A binder for this site on ribosomal RNA large subunit methyltransferase H, from Rhodospirillales, faced a problem of mixed chemistry. Methionines, leucines and aromatic rings offered a greasy surface to cover, but acidic and basic side chains lay right beside them and also had to be accommodated.

The target sequence: MNFNIIAVGRMKPGPLKNIWDEYQKRLWWRVTIKEVAEKNDFGKNEMRKREAKLLRANIAQGFPVIAMDQRGQTFTSEKFSDCINDFQSNGYNHLNFLIGGSNGLEKTILESCQLTLSMGLMTWPHMLARIMLIEQIYRSQCILNNHPYHK

The starting design, a 77-residue minibinder: SKKAEENMRKLKAALSHFSIRLSELELQILGEALKESKDPAEGWALAGEAFVILADNVGLSEKEEEEVRKYFAELAN

A model of the two together, with the target as the first chain:
């Protein structure tokens, strides 16, 4: 399975990047992240629209798109792993994940996604949201292969 | 730093309180969650949410998840 994460904003070197890199080392699934950012400063609504265009431009066409947004469904780690396994069983070998920035995800991009997932009712800092996502992808790999990390 | 050491002590006490084990990498995630806000209450609430996600392998009920959130909220005091 290949994961194409498209995220608004650039993660600076530091502790979060180190945690990201550690999960990257542990993953046998291919995970890539494409960072997009609008250069100019606009109002919040216009920023969301511009960021959505940048996100859309980096989606791997023909594969499912999953948005990470607090308006979405909450999954357990087991259900998340089942979701990945079900897509793979249906012949998809790539999944797209969208993570917005501080302006959030634009409504029409959410409506075009196959699934919207939430990590709870709390608004997450967008860089930490990336860490939680790659951790859950790694955990799903472990669940599907009975690795003790999950246990 | 002394604050970072105190925060890690509180995180480890939470693990003991709930009888949950997390890896060093997972503990680092909680530590970074605490740093995301200058407001200690917001930082500890975020760490509690991360704890619930990371501890999901224990199969926490909704009631147990709420107990975790409450416990973490008190750590800000």
């Amino acid at each position: 399975m290949n994961f194409n994460i498209i995220a608004v904003g650039r993660m600076k070197p530091g502790p979060l990047k180190n945690i990201w890199d550690e999960y990257q080392k542990r993953l046998w699934w291919r995970v890539t992240i494409k960072e997009v950012a609008e250069k100019n400063d606009f109002g919040k609504n216009e920023m969301r629209k511009r960021e959505a265009k940048l996100l859309r431009a980096n989606i791997a066409q023909g594969f499912p798109v999953i948005a990470m947004d607090q308006r979405g469904q909450t999954f357990t780690s087991e259900k998340f792993s089942d979701c990945i396994n079900d897509f793979q069983s249906n012949g998809y070998n790539h999944l797209n994940f969208l993570i917005g920035g501080s302006n959030g995800l634009e409504k029409t991009i959410l409506e075009s996604c196959q699934l919207t997932l939430s990590m709870g009712l709390m608004t997450w800092p967008h860089m930490l949201a990336r860490i939680m996502l790659i951790e859950q992808i790694y955990r799903s790999q472990c669940i599907l292969n009975n690795h003790p990390y999950h246990k | 730093s002394k604050k970072a050491e105190e925060n890690m002590r509180k995180l480890k006490a939470a693990l003991s309180h709930f009888s949950i084990r997390l890896s060093e990498l997972e503990l680092q995630i909680l530590g970074e969650a605490l740093k995301e806000s200058k407001d200690p209450a917001e930082g500890w609430a975020l760490a509690g949410e991360a704890f619930v996600i990371l501890a999901d392998n224990v199969g926490l009920s909704e009631k147990e998840e709420e107990e975790v959130r409450k416990y973490f909220a008190e750590l800000a005091n």

The binder met the target through its second and third helices. In each round, a script made substitutions in the baseline, the best binder so far. All structures and binding effects here came from computation, and none from measurement.

## Round 1: positions 50 and 54

Changing alanine 50 to glycine and leucine 54 to tyrosine made predicted binding far worse. In the third helix, Ala50 had rested against the target's Trp124 and Met132, whereas glycine only grazed Trp124. Tyr54 still met the target's Met132 and Glu135, but its backbone lost a hydrogen bond to Arg139. Either loss could have mattered, as could glycine's tendency to loosen helices.

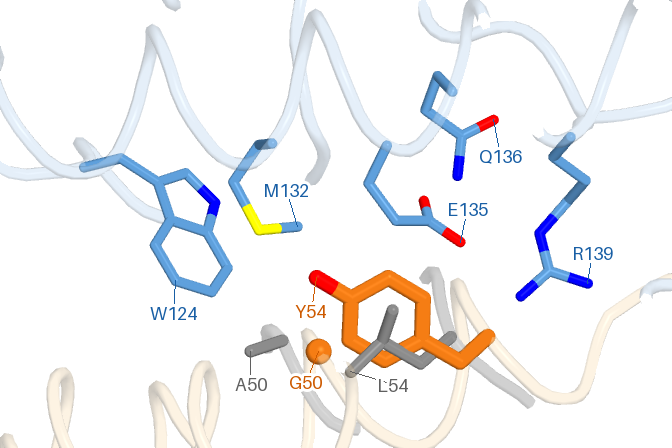
Leucine 54 to tyrosine and alanine 50 to glycine near the target's Trp124, Met132 and Arg139, with old side chains gray, new ones orange and target residues blue. Throughout, dashed lines are the polar contacts of just the one model drawn; a bond that most other predictions lack is treated as absent in the text.

## Round 2: positions 29 and 49

Isoleucine 29 to tryptophan, with glutamate 49 to leucine, greatly weakened modelled binding. Ile29, in the second helix, had nestled against the target's Ile19, Tyr23 and Ile131, and Glu49 against its Met122 and Trp124. The variant could not be placed reliably on the target, perhaps because tryptophan overfilled the space.

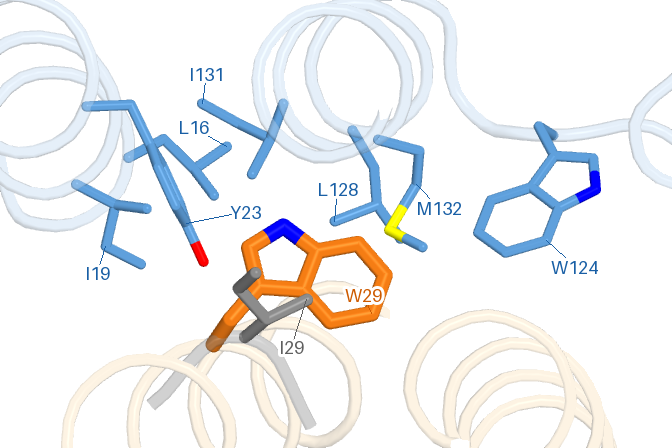
Isoleucine 29 to tryptophan, overlaid on the baseline pose, near the target's Ile19, Tyr23 and Ile131.

## Round 3: positions 32 and 46

Applied together, glutamate 32 to isoleucine and leucine 46 to methionine were predicted to be highly detrimental. Ile32 kept glutamate's contacts with the target's Pro15 and Leu16. Met46 stayed on the target's Trp124 and Pro125 but traded Leu128 for Met122. The binder's Gln28, Ile29 and Glu36 also lost contacts, suggesting a poorer fit along the second helix.

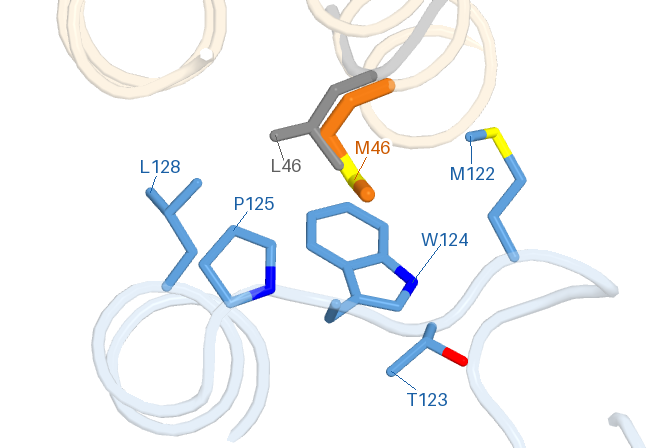
Leucine 46 to methionine among the target's Met122, Trp124, Pro125 and Leu128.

## Round 4: positions 26, 32 and 57

With glutamate 26 to phenylalanine, glutamate 32 to phenylalanine and asparagine 57 to methionine, computed binding fell sharply, and no dependable pose emerged. Glu26 had formed a salt bridge with the target's Arg139, and Asn57 a hydrogen bond with the backbone of its Lys151. Hydrophobic side chains could reproduce neither.

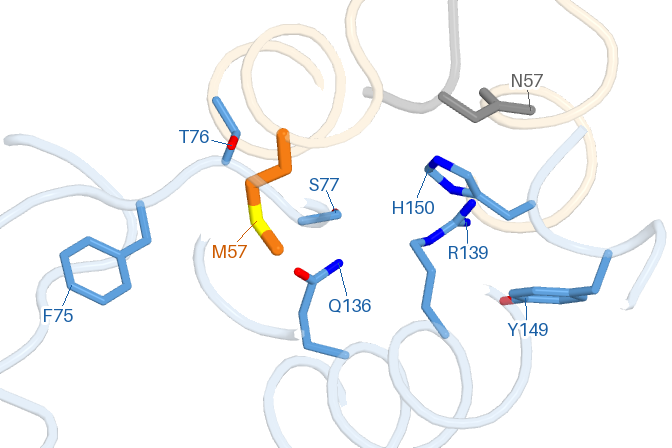
Asparagine 57 to methionine, overlaid on the baseline pose, near the target's Arg139, Tyr149 and His150.

## Round 5: positions 57 and 58

Asparagine 57 to aspartate, with valine 58 to alanine, appeared to improve binding in the model. Asp57 preserved asparagine's contact with the target's His150 and hydrogen bond to the Lys151 backbone, and now also leaned against Lys151. A short acid plausibly suited that basic neighborhood, though position 58, which had no lasting target contact, may have contributed. Elsewhere, the binder's Glu36 reached the target's Leu128, and Asp56 lost one hydrogen bond to Ser77. This became the baseline.

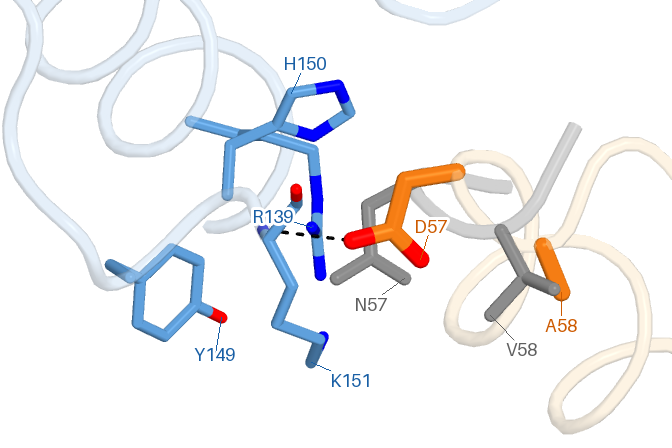
Asparagine 57 to aspartate and valine 58 to alanine near the target's Arg139, His150 and Lys151.

## Round 6: positions 25, 29 and 36

Leucine 25 to proline, isoleucine 29 to glutamate and glutamate 36 to aspartate made the binder a far worse predicted partner, with no trustworthy pose. Leu25 had covered the target's Ile19, Glu22 and Tyr23. Proline probably disturbed the helix, while Glu29 brought charge to a greasy patch beside the target's Glu135. Aspartate also shortened the reach toward the target's Pro125 and Leu128.

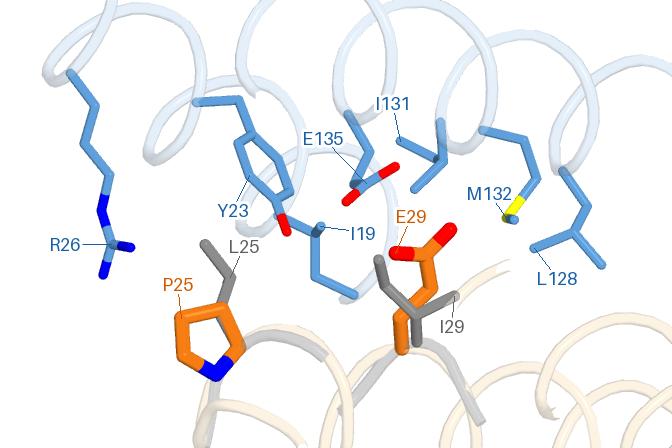
Isoleucine 29 to glutamate and leucine 25 to proline, overlaid on the baseline pose, near the target's Ile19, Tyr23 and Glu135.

## Round 7: positions 54 and 57

Leucine 54 to tyrosine, paired with aspartate 57 to glutamate, severely weakened predicted binding. Tyr54 again lacked the backbone hydrogen bond to the target's Arg139. Glu57 only brushed the target's His150 and Lys151 and lost its hydrogen bond, suggesting that length mattered there as well as charge.

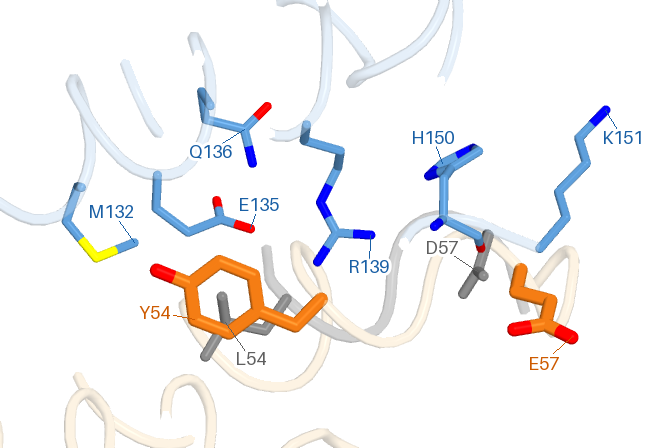
Leucine 54 to tyrosine and aspartate 57 to glutamate near the target's Met132, Arg139 and Lys151.

## Round 8: positions 23 and 32

Serine 23 to alanine and glutamate 32 to lysine were predicted to be very damaging. Ser23, in a loop, had only skimmed the target's Tyr149, while Glu32 lay against its Pro15 and Leu16. The variant's placement was uncertain. Reversing a charge near the target's Lys17 was one possible cause.

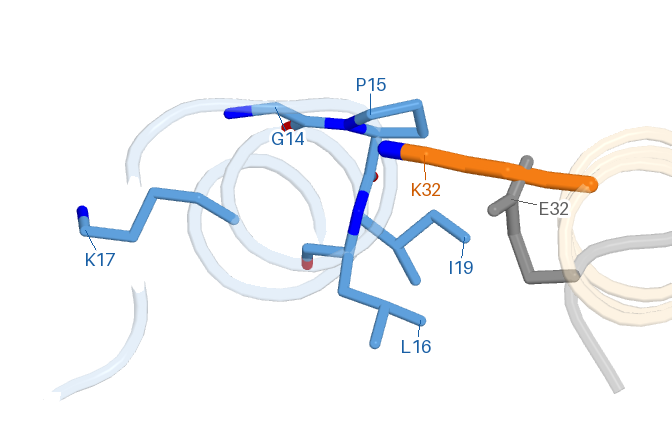
Glutamate 32 to lysine, overlaid on the baseline pose, near the target's Pro15, Leu16 and Lys17.

## Round 9: positions 50 and 54

With alanine 50 to isoleucine and leucine 54 to isoleucine, modelled binding dropped steeply. Ile50 still touched the target's Trp124 and Met132, but Ile54 made only glancing contact with Met132 and Arg139 and lost the backbone hydrogen bond. The binder's Glu49 also left Trp124. Side chains branching close to the backbone may have kept this helix from settling.

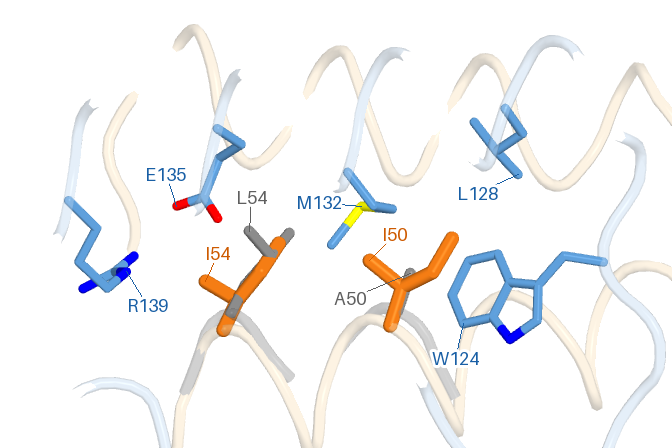
Leucine 54 to isoleucine and alanine 50 to isoleucine near the target's Trp124, Met132 and Arg139.

## Round 10: positions 23, 28 and 49

Serine 23 to tryptophan, glutamine 28 to phenylalanine and glutamate 49 to tyrosine appeared to impair computed binding badly. Gln28 had lain against the target's Ile19, and Glu49 across its Met122 and Trp124. The rings may have been too bulky, but without a credible pose none could be singled out.

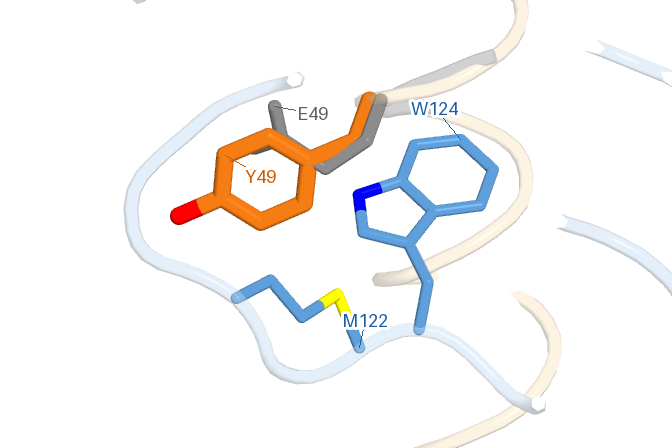
Glutamate 49 to tyrosine, overlaid on the baseline pose, beside the target's Met122 and Trp124.

## Round 11: positions 26, 28 and 53

Glutamate 26 to threonine, glutamine 28 to phenylalanine and isoleucine 53 to tryptophan made expected binding much worse, leaving the arrangement unresolved. Ile53 had fitted among the target's Met119, Trp124 and Met132, where tryptophan possibly lacked room. Threonine also gave up the salt bridge to the target's Arg139.

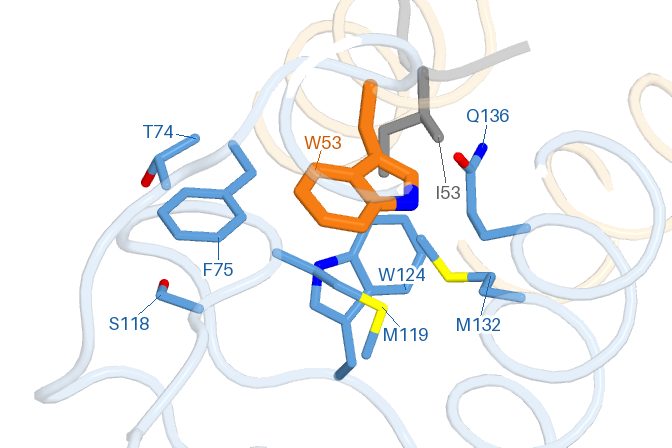
Isoleucine 53 to tryptophan among the target's Met119, Trp124 and Met132.

## Round 12: positions 26 and 36

Glutamate 26 to aspartate, with glutamate 36 to lysine, greatly weakened predicted binding and yielded no reliable complex. Aspartate kept a negative charge near the target's Glu135 but had less reach toward Arg139. Lysine put a positive charge where Glu36 had met the target's nonpolar Pro125 and Leu128. Either could have been responsible.

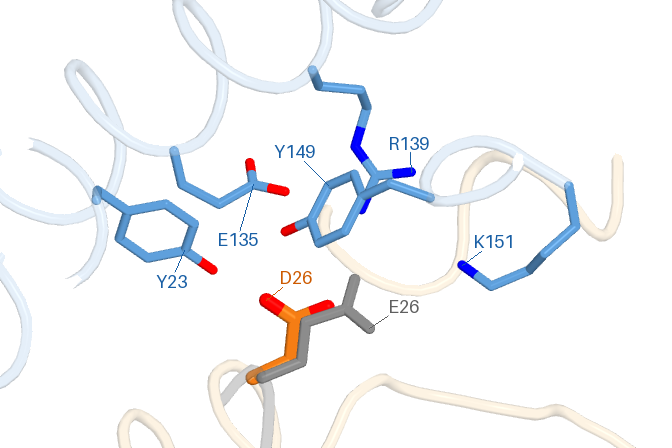
Glutamate 26 to aspartate, overlaid on the baseline pose, near the target's Glu135, Arg139 and Tyr149.

## Round 13: positions 32 and 53

In combination, glutamate 32 to arginine and isoleucine 53 to serine were predicted to be strongly detrimental, and the model found no convincing fit. Small, polar serine presumably left the target's Met119, Trp124 and Met132 poorly covered, while arginine repeated the charge reversal beside its Pro15 and Leu16.

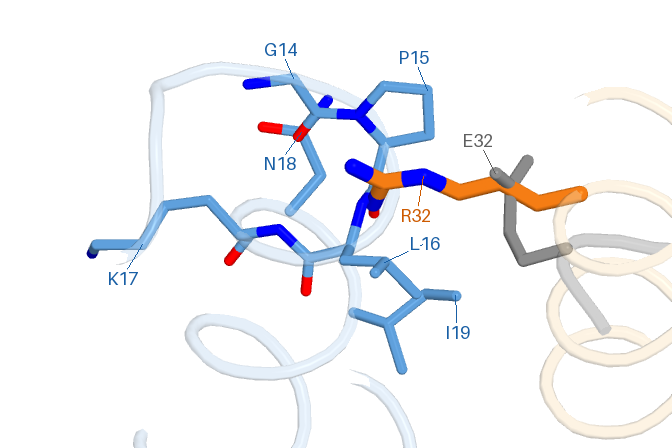
Glutamate 32 to arginine, overlaid on the baseline pose, near the target's Pro15, Leu16 and Lys17.

## Round 14: positions 29 and 53

With isoleucine 29 to tryptophan and isoleucine 53 to leucine, computed binding weakened drastically. Both isoleucines had sat in hydrophobic patches, around the target's Ile19 and Trp124 respectively. As in round 2, a variant carrying Trp29 had no dependable pose, so the gentler leucine substitution could not be judged separately.

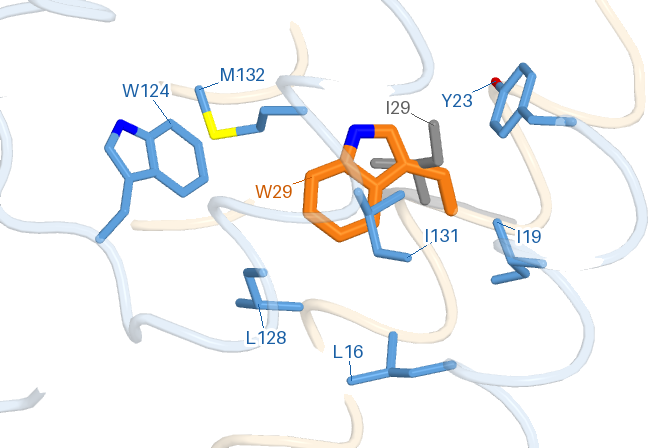
Isoleucine 29 to tryptophan among the target's Ile19, Tyr23, Leu128 and Ile131.

## Round 15: positions 26, 36 and 74

Glutamate 26 to glutamine, glutamate 36 to isoleucine and glutamate 74 to serine appeared to improve modelled binding. Glu26 had paired with the target's Arg139 at the price of sitting near the like-charged Glu135. Gln26 gave up the salt bridge and hydrogen-bonded to the target's Glu135 and Tyr149, plausibly turning repulsion into attraction at the same side-chain length.

Ile36 offered the target's Pro125 and Leu128 a nonpolar partner, while position 74 stayed off the interface and the binder's Asp57 lost contact with the target's His150. No substitution could take sole credit, and all three entered the baseline.

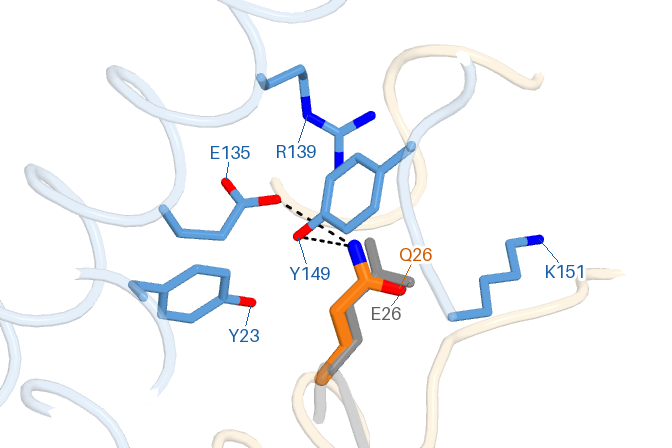
Glutamate 26 to glutamine near the target's Glu135, Arg139 and Tyr149.

## Round 16: positions 24 and 64

Glutamate 24 to proline and glutamate 64 to glutamine left predicted binding about the same. Neither glutamate had engaged the target consistently, and afterward Pro24 merely grazed the target's Lys151. Proline was probably tolerated because it sat at the start of the second helix. The baseline was kept.

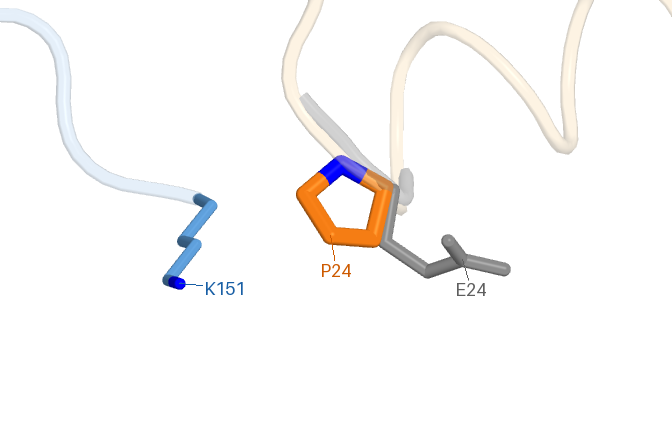
Glutamate 24 to proline beside the target's Lys151.

## Round 17: positions 4 and 34

Alanine 4 to glutamate, with leucine 34 to alanine, improved computed binding. Neither position held a persistent target contact before or after, so direct contacts did not explain the gain. The helices may have shifted subtly: the binder's Ala33 met the target's Leu128 as Leu46 left it, and Ala45 reached the target's Met122. Both substitutions were carried forward.

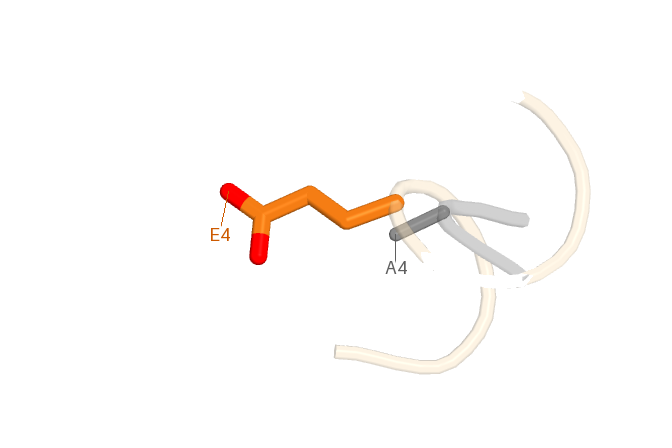
Alanine 4 to glutamate, with no target residue near enough to be drawn.

## Round 18: positions 22, 25 and 50

Leucine 22 to lysine, leucine 25 to glutamate and alanine 50 to valine were predicted to be deeply harmful, and no reliable pose was found. The binder's Leu22 lay in a loop without sustained target contact. Glu25 likely clashed in charge with the target's Glu22 and covered Ile19 poorly, while valine may have crowded the target's Trp124 and Met132.

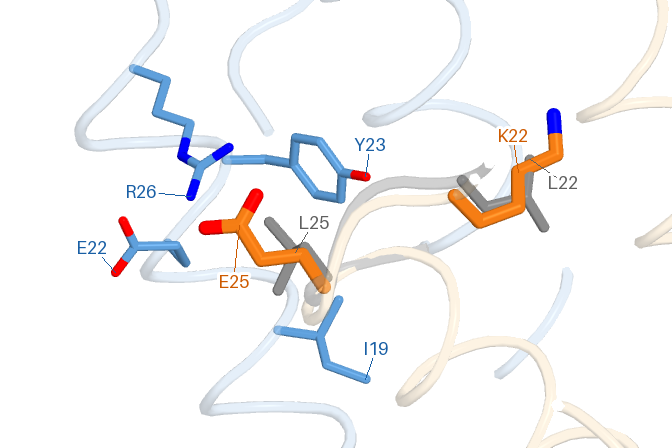
Leucine 25 to glutamate and leucine 22 to lysine, overlaid on the baseline pose, near the target's Ile19, Glu22 and Tyr23.

## Round 19: positions 36 and 54

With isoleucine 36 to valine and leucine 54 to phenylalanine, predicted binding weakened. Val36 still touched the target's Pro125. Phe54 retained the target's Met132 and Glu135 and, unlike tyrosine or isoleucine, the backbone hydrogen bond to Arg139, which perhaps explained the milder decline. The binder's Leu25 and Ala33 nevertheless lost the target's Ile19 and Leu128, respectively.

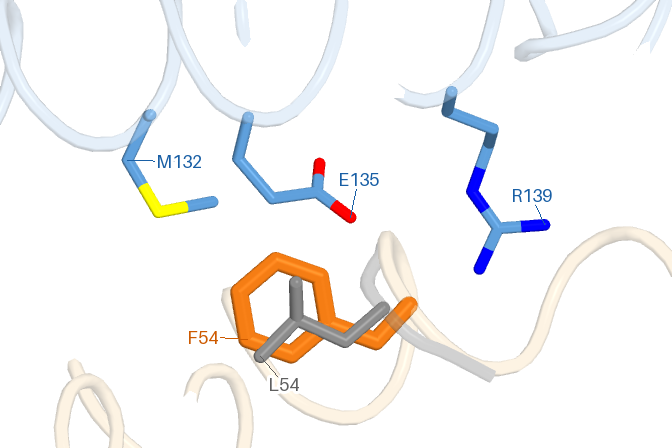
Leucine 54 to phenylalanine near the target's Met132, Glu135 and Arg139.

## What the target wanted

The best design was the baseline from round 17, combining the substitutions of rounds 5, 15 and 17. It had a confidently modelled interface and was predicted to bind far better than the start.

Its sequence: SKKEEENMRKLKAALSHFSIRLSELQLQILGEAAKISKDPAEGWALAGEAFVILADDAGLSEKEEEEVRKYFASLAN

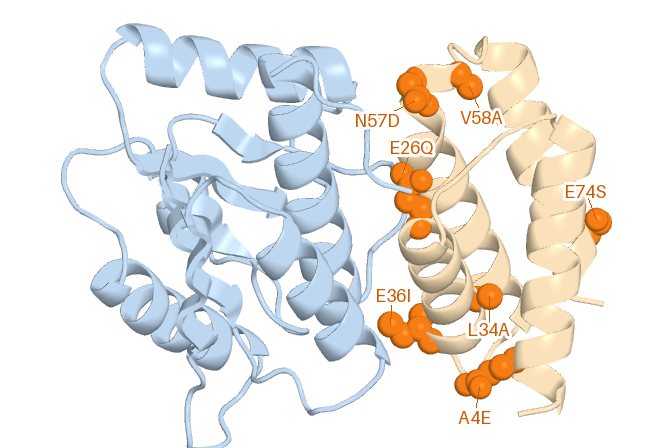
The final complex, with the target pale blue, the binder pale orange and side chains that differ from the start as orange spheres.

Because substitutions always came in groups, the preferences of individual positions remained inferences. The predictions favored medium-sized aliphatic side chains on the hydrophobic patches: the binder's Leu25 and Ile29 against the target's Ile19 and Tyr23, Ile36 and Leu46 against Pro125, and Ile53 among Met119, Trp124 and Met132. They also favored a small alanine at position 50, and leucine at 54 with its backbone hydrogen-bonded to the target's Arg139.

Among polar residues, the predictions favored neutral glutamine at 26, bonding to the target's Glu135 and Tyr149, and a short aspartate at 57, although the latter was not among the final model's main contacts. The binder's Asp56 held the backbone of the target's Ser77, and no variant that replaced Gln28, Glu32 or Glu49 improved on the baseline.

The changes to avoid, by these predictions, were large aromatic rings at the interface, acids at 25 or 29, proline at 25, positive charges at 32 or 36, and glycine or branched side chains at 50.